User: Which surface of the target does this nanobody cover? The target is the NAD(+)-dependent, decarboxylating 6-phosphogluconate dehydrogenase (gndA) of Haloferax volcanii.

Target sequence: MQLGVIGLGRMGRIVVDRVLDAGHEVVAFDLSAEAVAAAADAGAEPADSVADLVDRLGDDKRIWLMVPAGDAVDATLDDLDPHLDGDDVVVDGGNSHFEESVRRAEACSAAYLDCGTSGGPAGAELGFSLMVGGPQWAYDELTPVFDAVATGPDGHGHMGDSGSGHYVKMVHNGVEYALMQAYGEGFELLAEGRYDLDLESVAKTWNNGAVIRSWLLELCEEAFREEGSDLGDVDDHVAGGSTGTWTVQEALEQEVPVPLIYQSLAERFGSRADDRFSRRLANRLRYGFGRHEVARKDD

Starting nanobody: QVQLVETGGGLVQPGGSLRLSCTASGFTFMIYVMNWVRQAPGKGLEWLSLIGYGGFSTYYADSVKGRFTISRDNAKNTLYLQMNSLQPDDTAVYFCARLTFKENPGTAFRTMTFDVWGQGTQVTVSS

The two are predicted to dock like this:
Amino acid sequence: MQLGVIGLGRMGRIVVDRVLDAGHEVVAFDLSAEAVAAAADAGAEPADSVADLVDRLGDDKRIWLMVPAGDAVDATLDDLDPHLDGDDVVVDGGNSHFEESVRRAEACSAAYLDCGTSGGPAGAELGFSLMVGGPQWAYDELTPVFDAVATGPDGHGHMGDSGSGHYVKMVHNGVEYALMQAYGEGFELLAEGRYDLDLESVAKTWNNGAVIRSWLLELCEEAFREEGSDLGDVDDHVAGGSTGTWTVQEALEQEVPVPLIYQSLAERFGSRADDRFSRRLANRLRYGFGRHEVARKDD
Amino acid sequence: QVQLVETGGGLVQPGGSLRLSCTASGFTFMIYVMNWVRQAPGKGLEWLSLIGYGGFSTYYADSVKGRFTISRDNAKNTLYLQMNSLQPDDTAVYFCARLTFKENPGTAFRTMTFDVWGQGTQVTVSS
Repeated sequence: MQLGVIGLGRMGRIVVDRVLDAGHEVVAFDLSAEAVAAAADAGAEPADSVADLVDRLGDDKRIWLMVPAGDAVDATLDDLDPHLDGDDVVVDGGNSHFEESVRRAEACSAAYLDCGTSGGPAGAELGFSLMVGGPQWAYDELTPVFDAVATGPDGHGHMGDSGSGHYVKMVHNGVEYALMQAYGEGFELLAEGRYDLDLESVAKTWNNGAVIRSWLLELCEEAFREEGSDLGDVDDHVAGGSTGTWTVQEALEQEVPVPLIYQSLAERFGSRADDRFSRRLANRLRYGFGRHEVARKDD
Repeated sequence: QVQLVETGGGLVQPGGSLRLSCTASGFTFMIYVMNWVRQAPGKGLEWLSLIGYGGFSTYYADSVKGRFTISRDNAKNTLYLQMNSLQPDDTAVYFCARLTFKENPGTAFRTMTFDVWGQGTQVTVSS
């Protein structure tokens, strides 16, 4: 089939390459002339604008957006919408908040699929895990494209109504935060504990038969191999947290307790501060409390 | 030497029009996305508009949509902003800026940033 792809950063380019390798046709546009030229060298048909891309697609347009979350998505949809009707399909493969995806689905003239995408740059070789929300018929229509982009036929699925794809992806990232924290705590205990351990060997052993095996654990093994068991000069400042924050906010709104996810987000925030007001106050209270308590007993 | 120079600012009455120009030198203008940004007195920078490298893709901030028109002439290495229906709150220094894309090591998505700026041209809308 013919697919329009808008947004040719690293992830959008993976989508283009995998769809082309599966024997489909791609019309590609990006604001970067260099990115468009690179996609054309790979076999895509270049477009000079969103309007040009739409003109090259013909009827029943199928368009994949791989642009940054926020205003870029809305701006792209504003350009597309005059050319779209209810037989067209737009896939938002970015990392938008699910409520924005619901809003966009309601406003869009085409069928809108929100596609949570997991796998990062490894998706070039392995394919992605795709969590898709929106109309069932539009998901079914795009199955040949999802088969090409995903790790395999089981690497994509229709999650539910509009917004459910980005929602499921958001929750996945919340779970990921908790798992990263749990692995981090376990390996820290091993590193600072009573034995002198080769943590690469521990991670490898765990990932070959233990119940806690995972892709994250493979990455732990790789990190210890590349940086050593002491992690060399890797800093303890942990950036990010937007999707973890969204997960916690949603959990609070739905009154679903997610204490491990809460705590993992809090640990990230705490990693960014060297001088904690709360600890300074606690120390001062211990000093004041002890002196006053002793003085009142003598009185 | 990479340079952007704005011209065409001035004093105009409310409801009036101005056309700003930005002349580029020292780089291949026709492969870059170009932008207009303004700074009102005592305020931060406000992005207004961008135009794709071929001149076919244009985007506008809501505050100026329908009143301002961005265009470019790649043969003359010049970016334009046609400003109509000007109001006192359009009073600002107007800059042209070159957009570049920077790979973000923490995500798979690129960051857009402005790596070259002009000196700016003053637009004052006053009776």

Reply: The site lies in the enzyme's N-terminal half, across a cluster of loops and the adjoining helices and strands. Every structure and binding effect here is a computed estimate, presumably reasonable but unmeasured. Numbering runs sequentially along each chain, without an antibody scheme. Each round makes swaps in the template, the best design so far.

User: How would F56→Y in CDR2 and F109→L in CDR3 change the interaction?

Reply: They are predicted to weaken it. One adds a hydroxyl and the other removes an aromatic ring, but neither this variant nor the start can be placed reliably on the target, so contacts offer no explanation. The start remains the template.

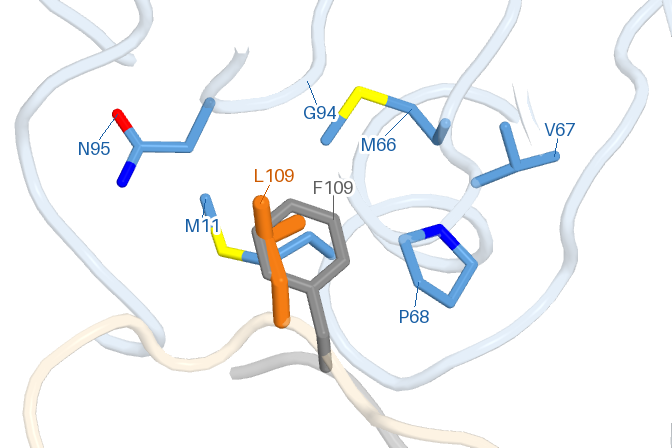
F109→L beside target M11, M66, V67, P68, G94 and N95, with the old side chain gray, the new one orange and target residues blue. Only one of the repeated predictions is pictured each time, with dashes for its possible hydrogen bonds; some don't hold up in repeat predictions, and the text doesn't count them.

User: Should I expect G54→S and F56→H, both in CDR2, to boost binding?

Reply: Yes, a boost is predicted, and the nanobody now takes a well-defined position. Its S54 hydrogen-bonds to the backbone of target D48, H56 also hydrogen-bonds to D48, and both rest against it. Polar donors plausibly suit this acidic loop better than glycine and phenylalanine, though the credit cannot be divided. Both swaps enter the template.

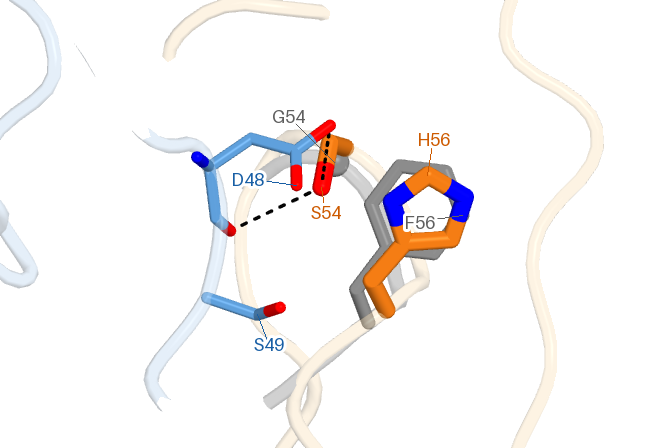
G54→S and F56→H beside target D48 and S49.

User: Should I expect N104→D and A108→S in CDR3 to leave binding intact, or change it?

Reply: Expect it to stay about the same. Binder position 104 makes no lasting contact as either residue, and position 108 lies against target M11 either way. New contacts from binder I31 to target A33 and binder F109 to target N95 bring no clear benefit, so the template stays.

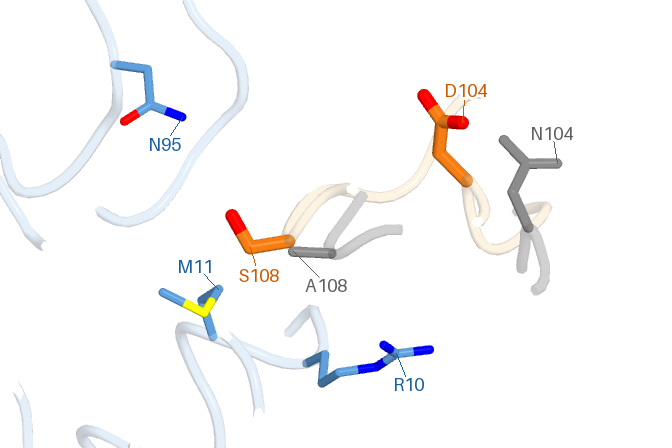
N104→D and A108→S with target R10, M11 and N95.

User: True or false: S54→G with F109→L makes the nanobody a weaker binder.

Reply: True, it is predicted to become much weaker, and its placement turns uncertain. The template's S54 hydrogen-bonds to target D48, whereas its F109 has no steady partner. That points toward the lost serine, but F109→L also figures in the first round's decline, so either could contribute. Neither is kept.

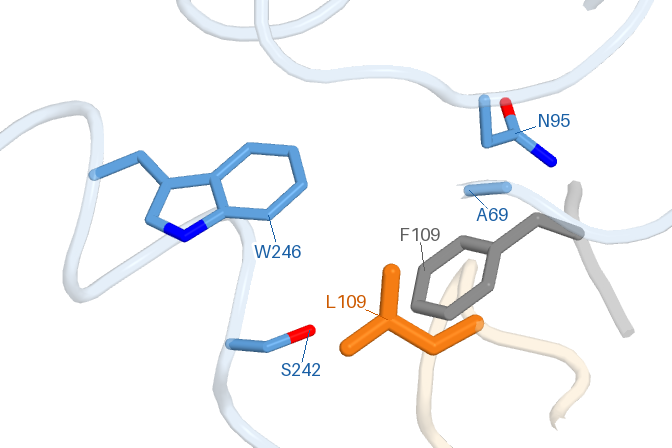
F109→L with target A69, N95, S242 and W246, the old binder laid onto the new pose.

User: How would Y53→W in CDR2 and A108→G in CDR3 change the interaction?

Reply: They would strengthen it, by the prediction. Binder Y53 touches target L31 and A33. The larger W53 keeps those, reaches target S32, V36 and D48, and hydrogen-bonds to the backbone of D30. Binder A108 rests on target M11, while G108 only grazes R10, M11 and P121. Binder I31, E103 and F109 also gain contacts with target A33, R10 and M11, respectively.

The broad indole probably fills its spot better, and glycine may let CDR3 settle differently, but their effects are not separated. Both are carried forward.

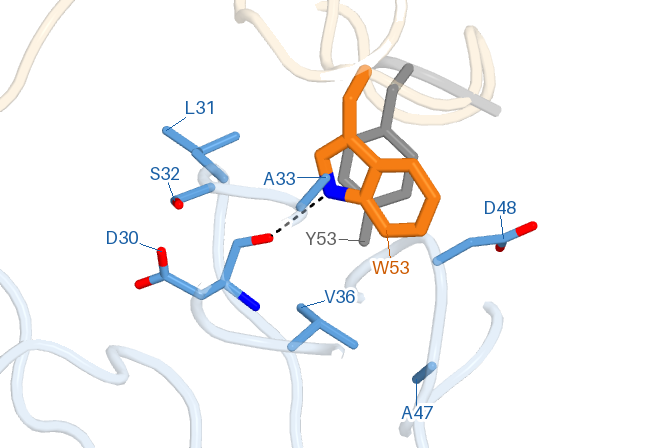
Y53→W among target D30, L31, S32, A33, V36, A47 and D48.

User: Should I expect L50→V in CDR2 to boost binding?

Reply: No, expect a decline. Binder L50 just brushes target L31, and the shorter valine has no steady contact. Binder Y59 also loses its hydrogen bond and packing with target D79, although binder S57 gains a contact with target S49. Leucine's reach may help seat this whole face of the nanobody, and L50 stays.

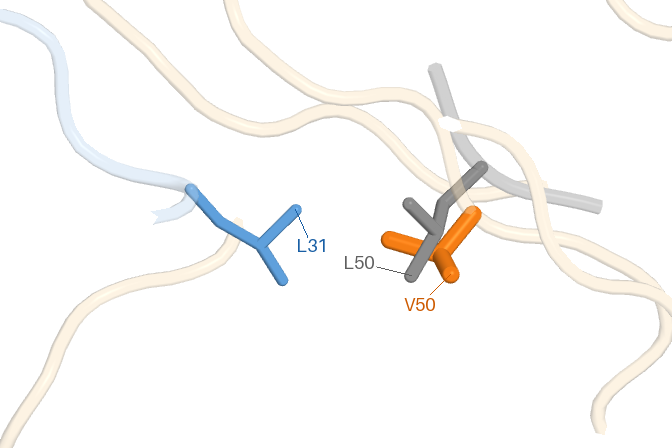
L50→V beside target L31.

User: Would S54→Q with G108→A leave binding intact, or change it?

Reply: Predicted binding changes greatly for the worse. The template's S54 bonds to the backbone of target D48 and its G108 skims target R10, M11 and P121, but the variant has no dependable placement. Glutamine may be too long for the serine's spot, or the added methyl may disturb CDR3. Both are dropped.

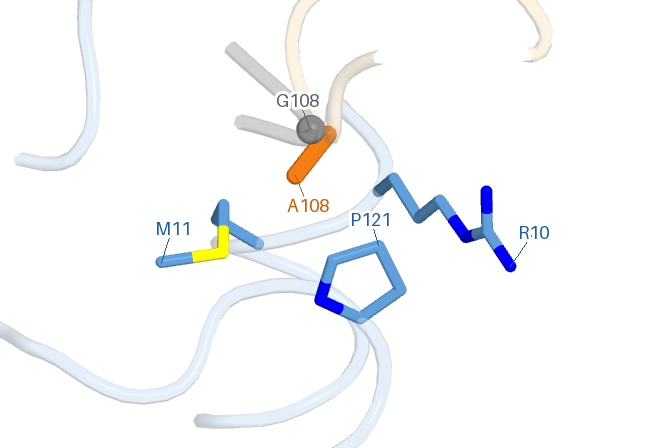
G108→A beside target R10, M11 and P121.

User: True or false: Y59→I in CDR2, together with G108→A, weakens binding.

Reply: True, computed binding falls sharply, and the arrangement of the complex is unclear. Binder Y59 lies against target A75 and D79 and hydrogen-bonds to D79, a bond isoleucine's side chain cannot make. That is a plausible cost, though G108→A may share the blame. The template is unchanged.

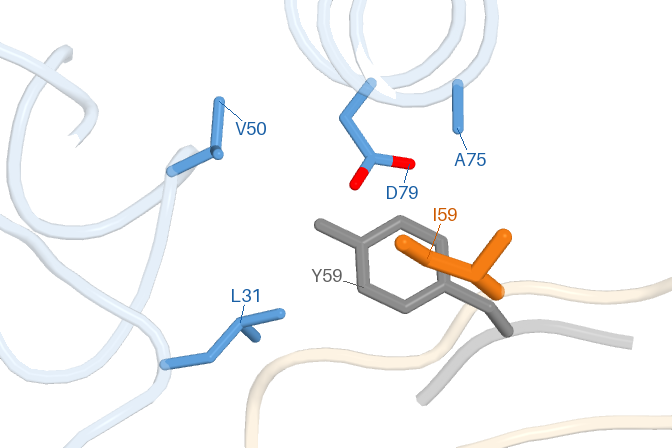
Y59→I with target L31, V50, A75 and D79.

User: How would G108→A with F109→K change the interaction?

Reply: They are predicted to weaken it greatly. The template's F109 now nestles against target M11, M66, G94 and N95, while the variant finds no reliable position. A charged lysine probably suits the two methionines poorly, but its effect is not isolated. Neither swap is kept.

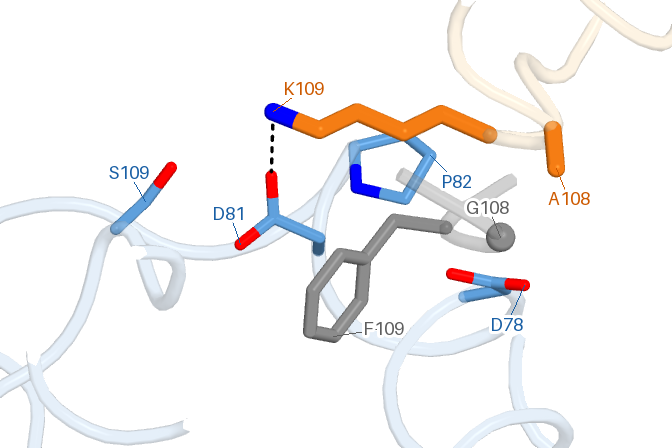
G108→A and F109→K with target D78, D81, P82 and S109, the old binder laid onto the new pose.

User: Should I expect W53→R with G108→A to boost binding?

Reply: No, expect a steep decline, again without a trustworthy pose. Flexible, charged arginine is unlikely to reproduce the indole's broad fit against target L31, S32, A33, V36 and D48. The template stays.

Every pairing with G108→A fares badly, so alanine could be a common cause. Yet an earlier template sits securely with A108, which leaves the question open.

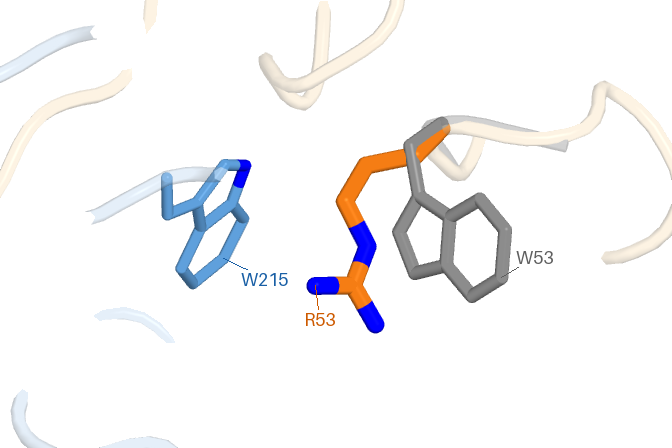
W53→R with target W215, the old binder laid onto the new pose.

User: Should I expect V33→A in CDR1 to leave binding intact, or change it?

Reply: Expect a large change for the better. Binder position 33 touches target L31 as either residue, and the gains appear around it. Binder I31 forms a backbone-to-backbone hydrogen bond with target A33, binder L50 closes onto target L31, and binder W53 reaches target F29. The smaller side chain seems to let the surfaces draw closer. This becomes the template.

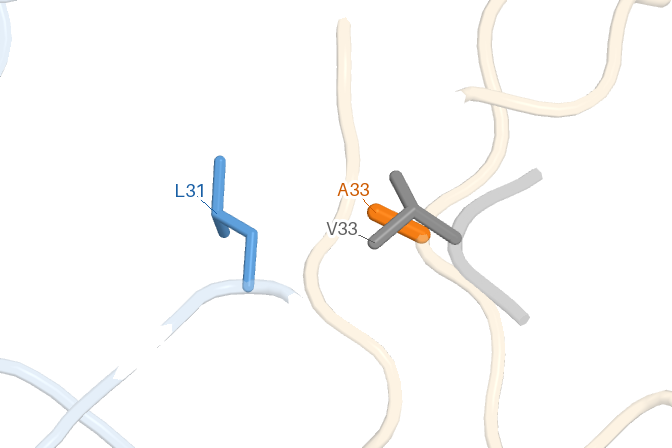
V33→A beside target L31.

User: True or false: F109→T makes the nanobody a weaker binder.

Reply: False; its predicted binding barely shifts. Binder F109 contacts target M11, M66, G94 and N95, whereas threonine only brushes M11 and N95. Binder F101 gains a contact with target L31, and binder M112 loses one with target P68. The ring therefore looks dispensable here, but with no clear gain the template keeps it.

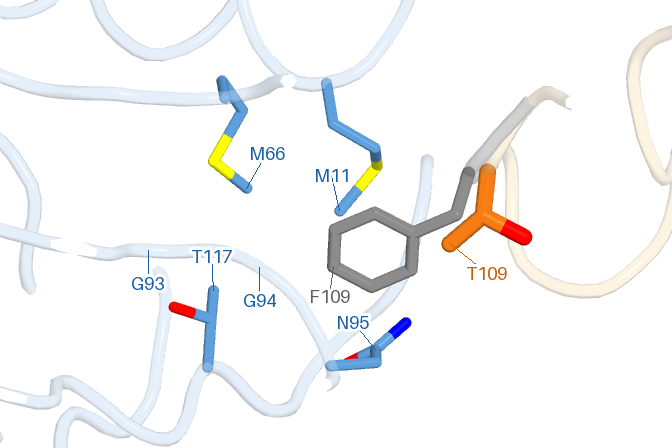
F109→T among target M11, M66, G93, G94, N95 and T117.

User: How would R110→Y in CDR3 change the interaction?

Reply: It would weaken it greatly, as modelled. Binder R110 lies against target G9 and forms a salt bridge with target D30. Tyrosine touches G9 and R10 and hydrogen-bonds to the R10 backbone, but cannot pair charges with D30. Binder W53 also slips off target F29. The lost salt bridge is the likeliest cause, and R110 stays.

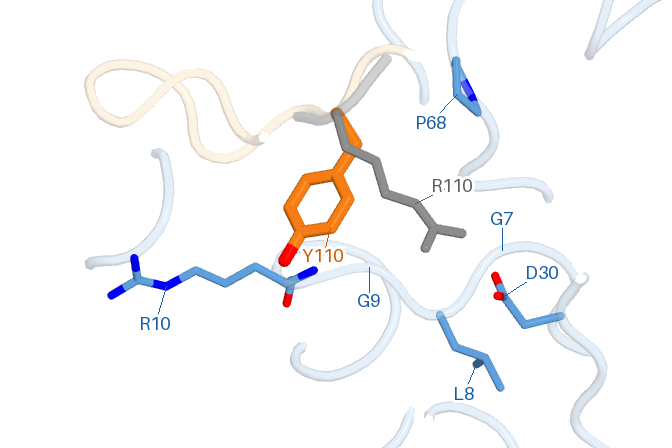
R110→Y among target G7, L8, G9, R10, D30 and P68.

User: Should I expect I31→N in CDR1 with F109→Y to boost binding?

Reply: No, expect essentially no change. Binder N31 keeps the backbone bond to target A33 and the contacts with A33 and E34, adding a hydrogen bond to E34. Binder Y109 keeps phenylalanine's contacts and adds a hydrogen bond to the backbone of target G93, while binder W53 loses target F29. The new bonds may merely repay the cost of taking polar groups out of water. Neither swap is kept.

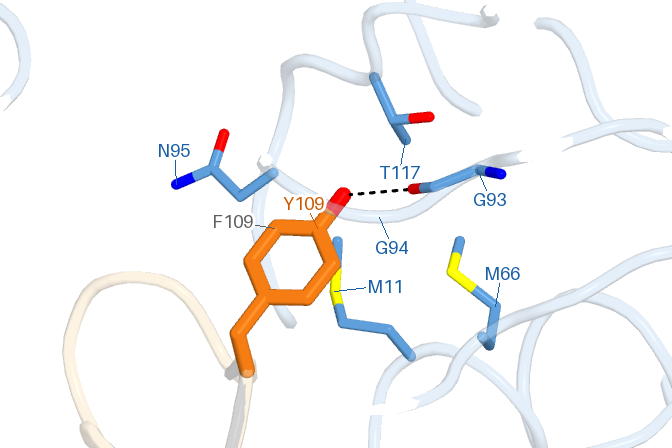
F109→Y among target M11, M66, G93, G94, N95 and T117.

User: Which design comes out best overall?

Reply: The one carrying V33→A, Y53→W, G54→S, F56→H and A108→G. It is predicted to bind far better than the start, with a confidently modelled interface.

Final sequence: QVQLVETGGGLVQPGGSLRLSCTASGFTFMIYAMNWVRQAPGKGLEWLSLIGWSGHSTYYADSVKGRFTISRDNAKNTLYLQMNSLQPDDTAVYFCARLTFKENPGTGFRTMTFDVWGQGTQVTVSS

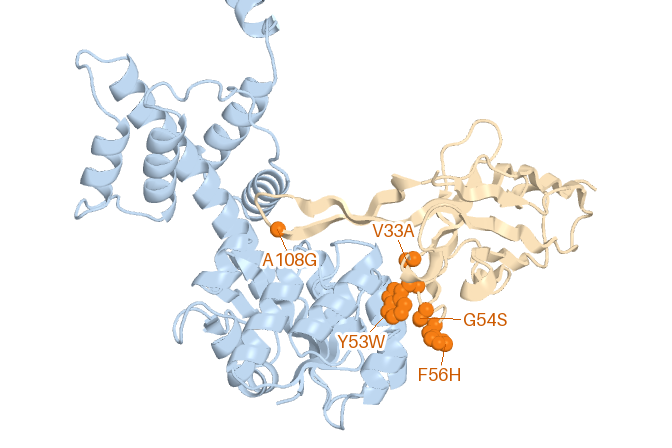
The whole final complex, with the target pale blue, the binder pale orange and side chains that differ from the start as orange spheres.

User: What does this target want from a binder?

Reply: The predictions favor a close fit around target L31, with a small alanine at binder position 33, leucine at 50 and L99 alongside. They also favor arginine at binder position 110, pairing with target D30. Single swaps support the choices at 33, 50 and 110.

Paired swaps give less certain support to a broad tryptophan at binder position 53, serine at 54 and histidine at 56 against target D48, tyrosine at 59 bonding to target D79, and glycine at 108. A backbone bond from binder I31 to target A33 and a salt bridge from binder E103 to target R10 extend the interface. Binder position 109 tolerates phenylalanine, tyrosine or threonine.

The predictions argue against valine at binder positions 33 and 50 and against trading the charge at 110 for tyrosine. More tentatively, they disfavor arginine at 53, glycine or glutamine at 54, isoleucine at 59, alanine at 108, and lysine or leucine at 109.